The target is a Roadblock/LAMTOR2 domain-containing protein from Archaea.

Target sequence: MSSRKSTKVALEEILLELEKSDPDIEASALVRRDGLIMAAALPEGIDKTLVAAMTAAVLNIGSRALEELKRGSLKELLVRGENGLICIMRATSDSVLSTIVRSEANIGLVLVEMRKAVQKISQILT

Starting antibody Fv, numbered sequentially along each chain: VH: QVQLQESGPGLVKPSQTLSLTCTVSGGSISSSSYYWSWIRQPPGKGLEWIGVITYGGSTLYSPSLKSRVSISWDTSKNQFSLKLSSVTPADTAVYYCARLSEINESYVYDYWGQGTMVTVSS VL: QSALTQPPSVSGTPGQSVTISCAGANNRLRNINYISWYQQLPGTAPKLMIYKASTRPSGIPDRFSGSKSGNTASLTISGLQAEDEADYYCASRAGAYTYVFGTGTKLTVL

This is the structural model for those sequences.
Amino acid sequence: MSSRKSTKVALEEILLELEKSDPDIEASALVRRDGLIMAAALPEGIDKTLVAAMTAAVLNIGSRALEELKRGSLKELLVRGENGLICIMRATSDSVLSTIVRSEANIGLVLVEMRKAVQKISQILT
Amino acid sequence: QVQLQESGPGLVKPSQTLSLTCTVSGGSISSSSYYWSWIRQPPGKGLEWIGVITYGGSTLYSPSLKSRVSISWDTSKNQFSLKLSSVTPADTAVYYCARLSEINESYVYDYWGQGTMVTVSS
Amino acid sequence: QSALTQPPSVSGTPGQSVTISCAGANNRLRNINYISWYQQLPGTAPKLMIYKASTRPSGIPDRFSGSKSGNTASLTISGLQAEDEADYYCASRAGAYTYVFGTGTKLTVL
């Protein structure tokens, strides 16, 4: 049987392994900067198109702020709410990894696991 | 048409490892459309989800069984397998293999094996 | 793993309607809009009857219907027939790919 996987399948497997590696990571998606979803591991009923659009919007505002203040390219962005966090990390020049994270999470460990995931994503996309 | 069939010993002694194989016909287990699961049912009791293997080979397990369970596959034989270590009589059940499929953005079990009874007894 | 709670048994006579409840169907990890229902006839593997709370797969009679209210999903069987005597399970995905079955309901047709 063929051992080749589509890019989408390979990316989805990376997202599943990320969520498995840290139980505080409850959902994840890989999103292009133009707002298109490339892969997702989201609970049923979450609107993938809305997640992608919101991620892109937040990314654009954060990147613009860093550019204007001469702080370089965006590497990661954290949005903390009352009931959890959204963590966004640059995966390639045109894509970001987004995670939904529990309030009680060790963010340092979450970011370590996300960095491992984006390295794997970058290898697939280049 | 896809068919699933469980095979393995019907009697296992306590503390041993329970080992079952599901043979899939009429479709490939490495197809990107489906995931593959083990589900069990103790006599007279309800269904208990054990775990799943994805078409990429990644596994996810029930938290209650995670420390004792392993699911693997052999794509050349179109089979996937269950190992459950350190069994006790509480592991006596009918064991089903099943296919997880996405229908209109919902994940459901659409094909099941016939089930195989495994008894754990000295 | 947290249970989807069903009554242990329900009964009815031919031609009646019966309803089986499934509590705990909506939480942070479970979405009631995606509850499924399975029928298990004696000695057989489960069969999908309802998915997405209220949608019937092809070949399932319209006397099987699903509904939801708050944190509870329900399966209603109208025009009850002797062959409907079976065990019924609700089920839900929890998070991305873990799956949970309800405690099960034995339906007896008198």

All structures and changes in binding described here are computed predictions, and none has been measured in the laboratory.

The first round tests L:Arg93Asn (H: and L: mark the antibody's heavy and light chains, and target residues have no prefix). This CDR-L3 arginine hydrogen-bonds to the backbone of Leu42 and rests against Glu44, both in one target loop. The variant is a poorer predicted binder and is set aside. It cannot be placed reliably on the target, perhaps because asparagine lacks the reach and positive charge that suit arginine to this acidic spot.

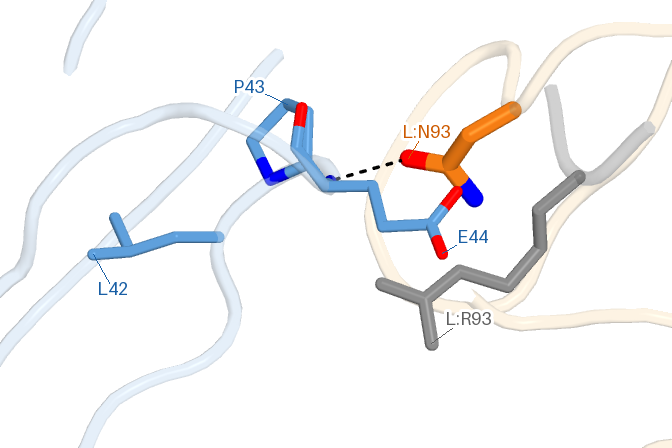
L:Arg93Asn beside Leu42, Pro43 and Glu44, with the old side chain in gray, the new one in orange and target residues in blue. Dashes in these pictures mark polar contacts in a single prediction; the discussion ignores those that don't recur across predictions.

Next comes H:Gly56Arg in CDR-H2, where the glycine backbone forms hydrogen bonds with Lys5 and the helical Glu13. The modelled interaction gets weaker, so glycine stays. No dependable binding geometry emerges, but a backbone lying this close to the target may leave little room for a side chain.

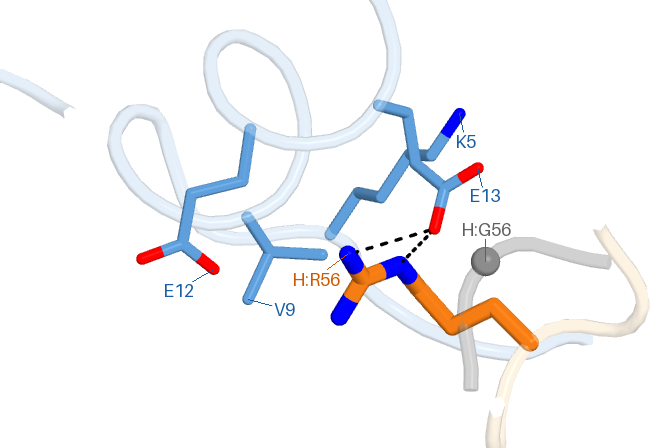
H:Gly56Arg with Lys5, Val9, Glu12 and Glu13.

The third round combines H:Ser28Met + H:Gly56Leu + L:Arg93Trp. H:Ser28, in CDR-H1, has no lasting contact with the target, while the other two residues make the contacts just described. The combination ranks worse and is dropped. Its placement is uncertain and no single change can be blamed, although it again alters both the glycine and the arginine.

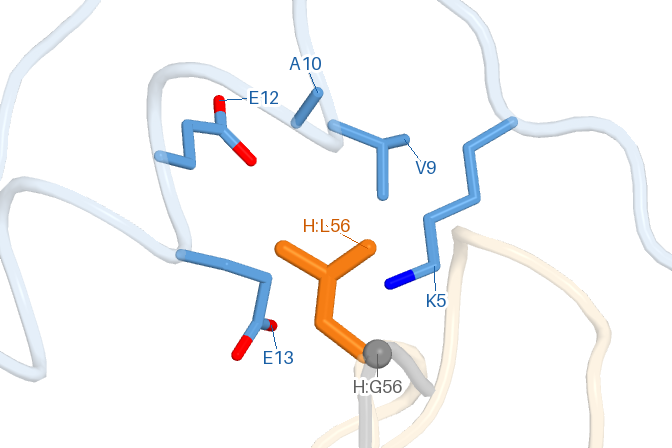
H:Gly56Leu laid onto the earlier design's pose, near Lys5, Val9, Glu12 and Glu13.

L:Arg93Val puts a small, branched hydrocarbon in place of the arginine that meets Leu42 and Glu44. This is predicted to diminish binding, and the starting sequence remains the best design so far. The model finds no convincing arrangement for the complex. Valine has no side-chain donor for the Leu42 backbone and no charge to complement Glu44, either of which could matter.

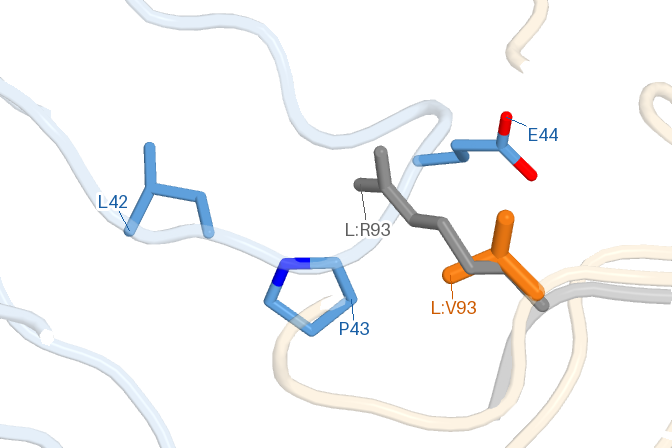
L:Arg93Val laid onto the earlier design's pose, beside Leu42, Pro43 and Glu44.

In CDR-L1, L:Arg28Lys exchanges one basic residue for another. The arginine forms a salt bridge with Glu26, on a target strand, while lying near the similarly charged Arg102. Lysine is predicted to destabilize the complex and is not kept. Its contacts cannot be read with confidence, but the result suggests that charge alone is insufficient and that arginine's broad, flat guanidinium group pairs better with Glu26.

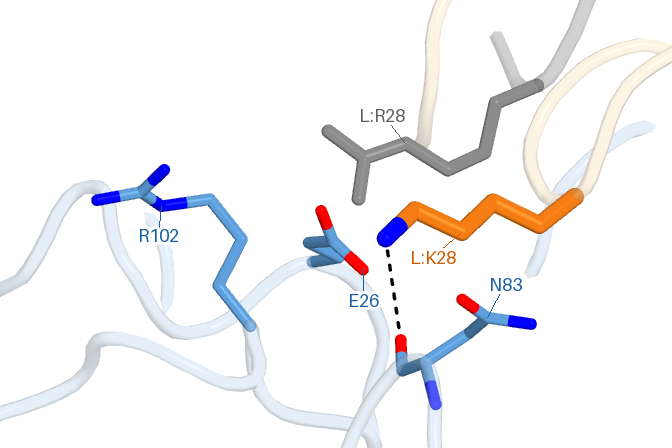
L:Arg28Lys with Glu26, Asn83 and Arg102.

L:Ala96Ser adds a hydroxyl to a CDR-L3 residue that sits against Ala41. The variant is a better predicted binder and becomes the best design so far. The serine hydrogen-bonds to the helical Glu19 and to the backbones of Glu26 and Ala41. The site apparently offers polar partners that a methyl group cannot use, and serine reaches them with little added bulk.

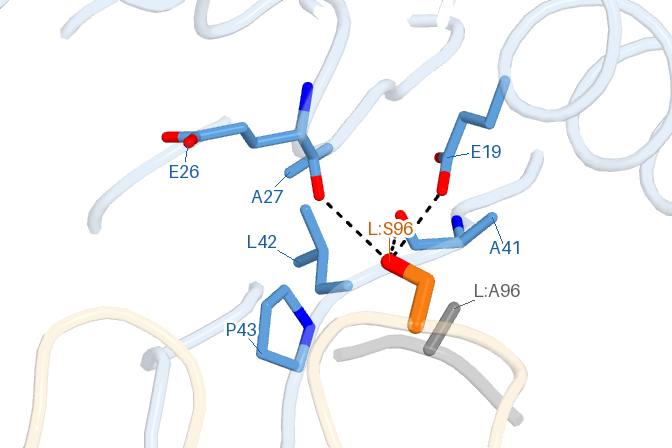
L:Ala96Ser among Glu19, Glu26, Ala27, Ala41, Leu42 and Pro43.

On this new background, L:Asn31Thr alters a CDR-L1 residue that only grazes Glu44 and Gly45. It ranks far worse, so asparagine is retained. The variant has no trustworthy placement, and such light contact does not explain so large a loss. Asparagine may help shape its own loop in a way that the branched threonine cannot.

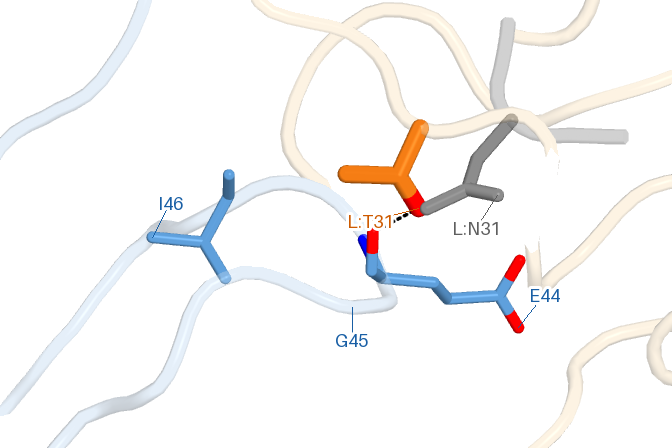
L:Asn31Thr near Glu44, Gly45 and Ile46.

L:Arg93Leu returns to the arginine that still bonds to the Leu42 backbone and leans on Glu44. The modelled interaction weakens, and the change is discarded. Once more the binding geometry is unresolved. With asparagine, valine and leucine each falling short on its own, the position seems to need arginine's combination of length, charge and hydrogen-bond donors.

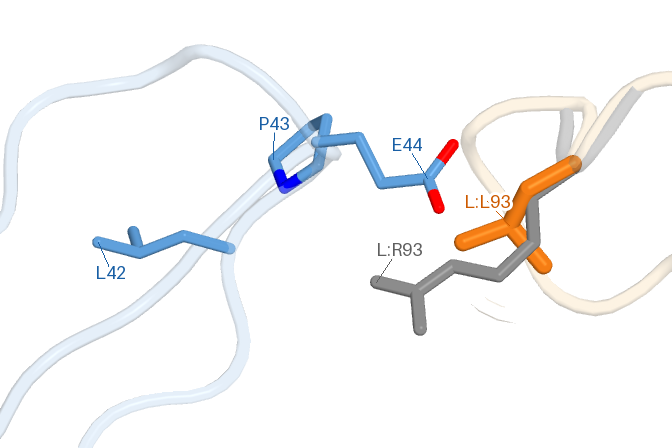
L:Arg93Leu laid onto the earlier design's pose, next to Leu42, Pro43 and Glu44.

The ninth round tries L:Tyr34Asn, at a CDR-L1 tyrosine that lies against Glu44 and Gly45. Predicted binding diminishes sharply, and tyrosine stays. The complex no longer settles into a credible arrangement. Glycine leaves the target's backbone exposed to a flat ring, and a short amide probably cannot cover the same surface.

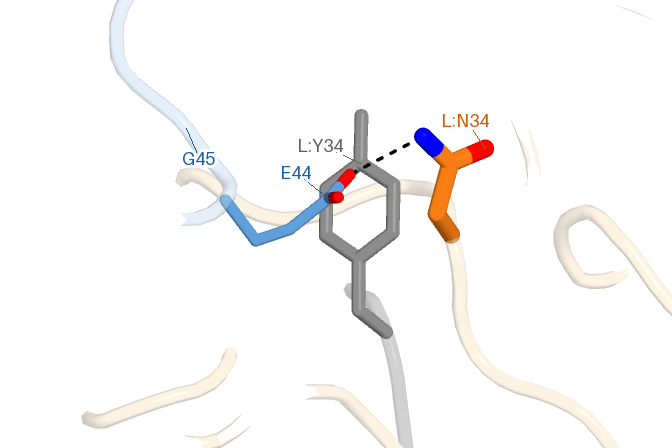
L:Tyr34Asn with Glu44 and Gly45.

H:Thr59Val + L:Arg28Pro + L:Arg93Phe changes three contacting residues together. H:Thr59, in CDR-H2, bonds through its backbone to Lys20; L:Arg28 pairs with Glu26 and touches Arg102; and L:Arg93 engages Leu42 and Glu44. The result is a much poorer predicted binder and is not carried forward. No reliable geometry is available. Losing both arginines is a plausible cause, but the separate effects, including that of the valine, are unknown.

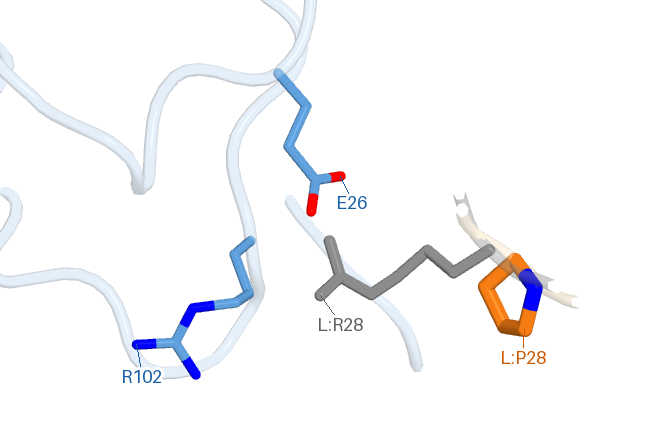
L:Arg28Pro laid onto the earlier design's pose, with Glu26 and Arg102.

The next round introduces H:Ser30Thr + H:Ser32Glu + H:Leu100Glu, the first two in CDR-H1 and the last in CDR-H3. None of the original residues touches the target consistently. Together the changes are predicted to boost binding, and all three enter the best design so far. H:Glu32 hydrogen-bonds to Ser6 and rests on Val9, while H:Thr30 and H:Glu100 still lack steady contacts. Elsewhere, Glu44 gains hydrogen bonds from H:Ser106 and the backbone of L:Arg93. The longer reach of H:Glu32 may contribute, as may the tighter hold on Glu44, but no variant isolates any one change.

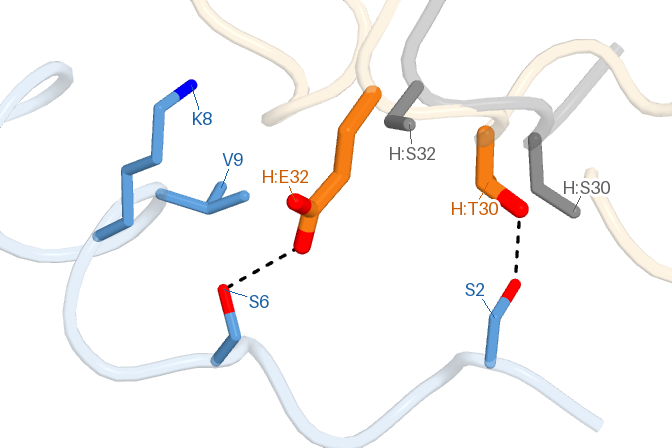
H:Ser32Glu and H:Ser30Thr with Ser2, Ser6, Lys8 and Val9.

H:Thr54Asn replaces a CDR-H2 threonine that hydrogen-bonds to Glu13. It is predicted to destabilize the complex, so threonine is kept. Asparagine merely brushes Glu13 and Leu16. The bond from the H:Gly56 backbone to Lys5 also disappears, as do the newly acquired bonds to Glu44. The short hydroxyl seems well placed for Glu13, and replacing it may shift the antibody enough to loosen distant contacts.

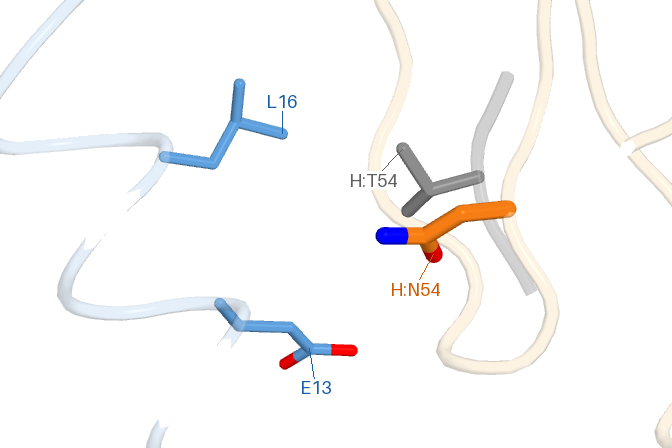
H:Thr54Asn beside Glu13 and Leu16.

L:Ala53Leu enlarges a CDR-L2 residue that has no persistent contact with the target. The modelled interaction gets stronger, and leucine joins the best design so far. It makes no steady target contact either, so the interface does not explain the gain. An indirect effect on the packing of neighboring antibody loops is possible.

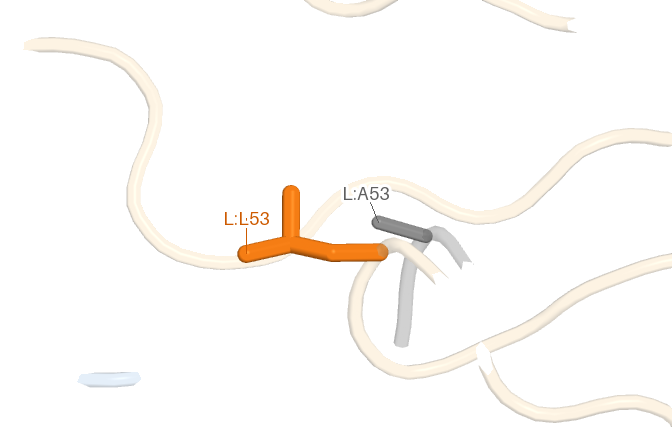
L:Ala53Leu, with no target residue close enough to be drawn.

In CDR-L3, L:Gly95Phe introduces a large ring where glycine only just reaches Leu42 and Pro43. The variant ranks much worse and is set aside. Phenylalanine does settle against Glu26 and Pro43, and Gly45 gains hydrogen bonds with H:Glu105 and L:Asn33. However, L:Ser96 loses its bonds to Glu19 and the Glu26 backbone, H:Leu60 leaves Leu16, and H:Glu105 comes near the likewise negative Asp47. The ring appears to force a rearrangement that costs more than its new contacts provide.

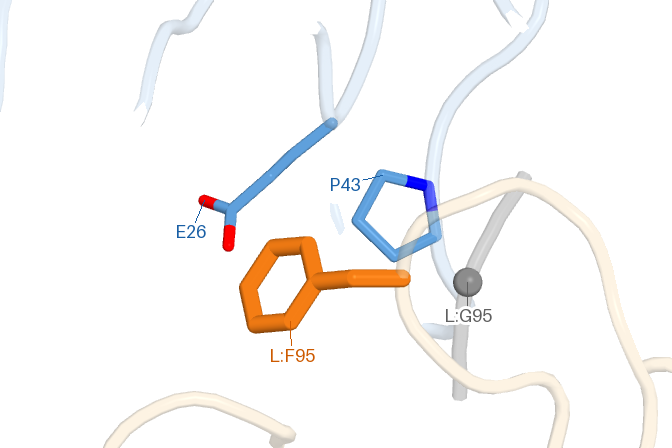
L:Gly95Phe with Glu26 and Pro43.

H:Ser106Pro alters the CDR-H3 serine that hydrogen-bonds to Glu44. The modelled interaction becomes far weaker, and serine remains. The variant's position on the target is ill-defined. Proline has neither a hydroxyl nor a backbone NH and also constrains the loop, so lost bonding and altered shape are both plausible causes.

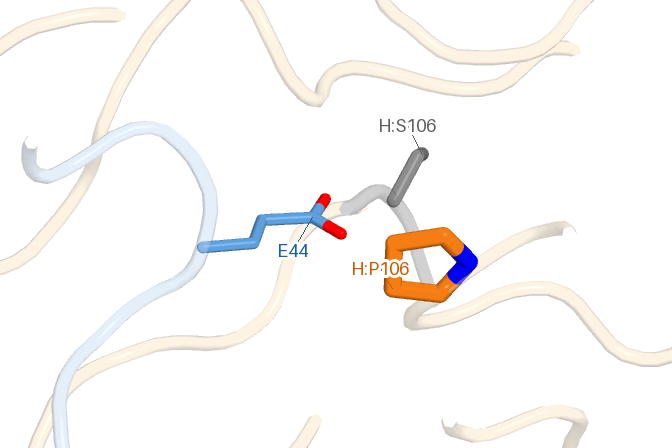
H:Ser106Pro laid onto the earlier design's pose, beside Glu44.

L:Leu29Thr makes a CDR-L1 residue that rests on Pro43 smaller and more polar. The change is predicted to stabilize the complex and is adopted. Threonine has no steady contact with the target. Elsewhere, H:Ser58 recovers a hydrogen bond to Glu17 seen in the starting design, while L:Tyr97 loses contact with Leu16. The smaller residue may let the antibody seat a little differently, although these contacts give no clear explanation.

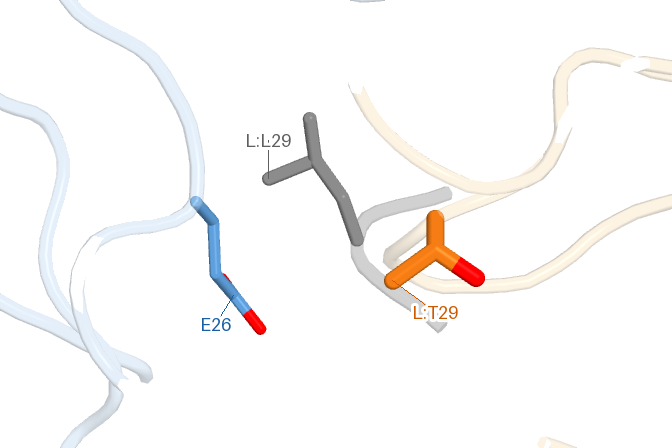
L:Leu29Thr near Glu26, with the old binder laid onto the new pose.

L:Tyr34Phe removes the hydroxyl from the ring that covers Glu44 and Gly45. Predicted binding is essentially unchanged, and the best design so far keeps its tyrosine. Phenylalanine covers the same residues, while L:Arg28 gains a hydrogen bond to the Asn83 backbone and is no longer close to the charge of Arg102. Taken with the asparagine result, this suggests that the ring matters here and the hydroxyl is dispensable.

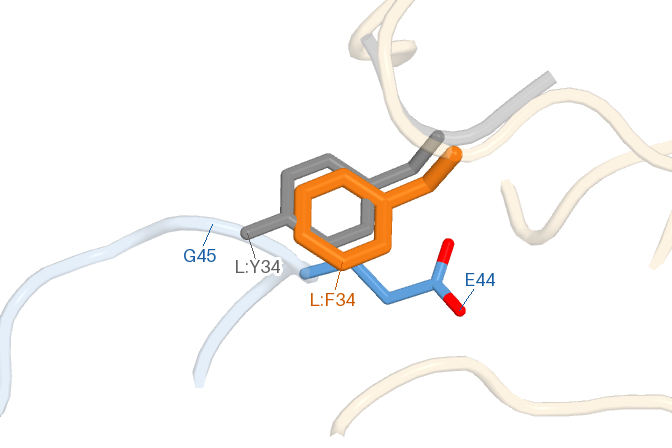
L:Tyr34Phe against Glu44 and Gly45.

The best design overall carries H:Ser30Thr + H:Ser32Glu + H:Leu100Glu + L:Leu29Thr + L:Ala53Leu + L:Ala96Ser. It is a far better predicted binder than the starting antibody, and its interface is modelled with confidence.

Final sequence: VH: QVQLQESGPGLVKPSQTLSLTCTVSGGSITSESYYWSWIRQPPGKGLEWIGVITYGGSTLYSPSLKSRVSISWDTSKNQFSLKLSSVTPADTAVYYCARESEINESYVYDYWGQGTMVTVSS VL: QSALTQPPSVSGTPGQSVTISCAGANNRTRNINYISWYQQLPGTAPKLMIYKLSTRPSGIPDRFSGSKSGNTASLTISGLQAEDEADYYCASRAGSYTYVFGTGTKLTVL

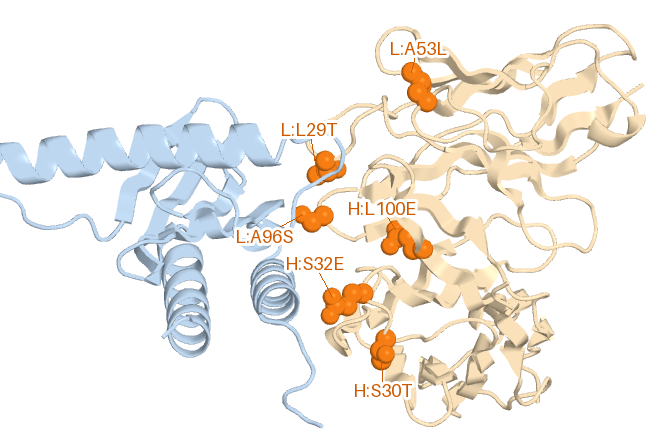
The whole final complex, with the target in pale blue, the antibody in pale orange and side chains that differ from the start as orange spheres.

The predictions favor a binder that holds both the target's helical face from Val9 to Lys20 and its loop from Leu42 to Gly45. Along the helix, they favor short hydroxyl side chains for the glutamates: H:Thr54 for Glu13, and H:Ser58 for Glu13 and Glu17. H:Tyr55 covers Val9 and bonds to Glu12, H:Gly56 brings its backbone up to Lys5, H:Thr59 bonds to Lys20, and H:Leu60 supplies a nonpolar surface for Leu16 and Lys20. H:Glu32 adds contact with Val9, though its individual value is untested.

Around the loop, the predictions favor an aromatic ring at L:34 and the long, basic L:Arg93 against Glu44, which H:Tyr107 also engages. L:Asn31 and H:Ser106 are worth preserving, although neither is among the main contacts of the final model. Between helix and loop, L:Arg28 provides the salt bridge to Glu26, and the small, polar L:Ser96 bonds to Glu19 and nearby target backbone. L:Thr29 and L:Leu53 are also favored, despite having no steady target contact.

The predictions argue against bulk at H:Gly56 or L:Gly95, proline at H:106, loss of the ring at L:34, and replacement of L:Arg28 or L:Arg93. Even mild-looking exchanges such as L:Arg28Lys, H:Thr54Asn and L:Asn31Thr are expected to weaken binding, so this surface appears to select for the exact shape and reach of a side chain as well as its charge and polarity.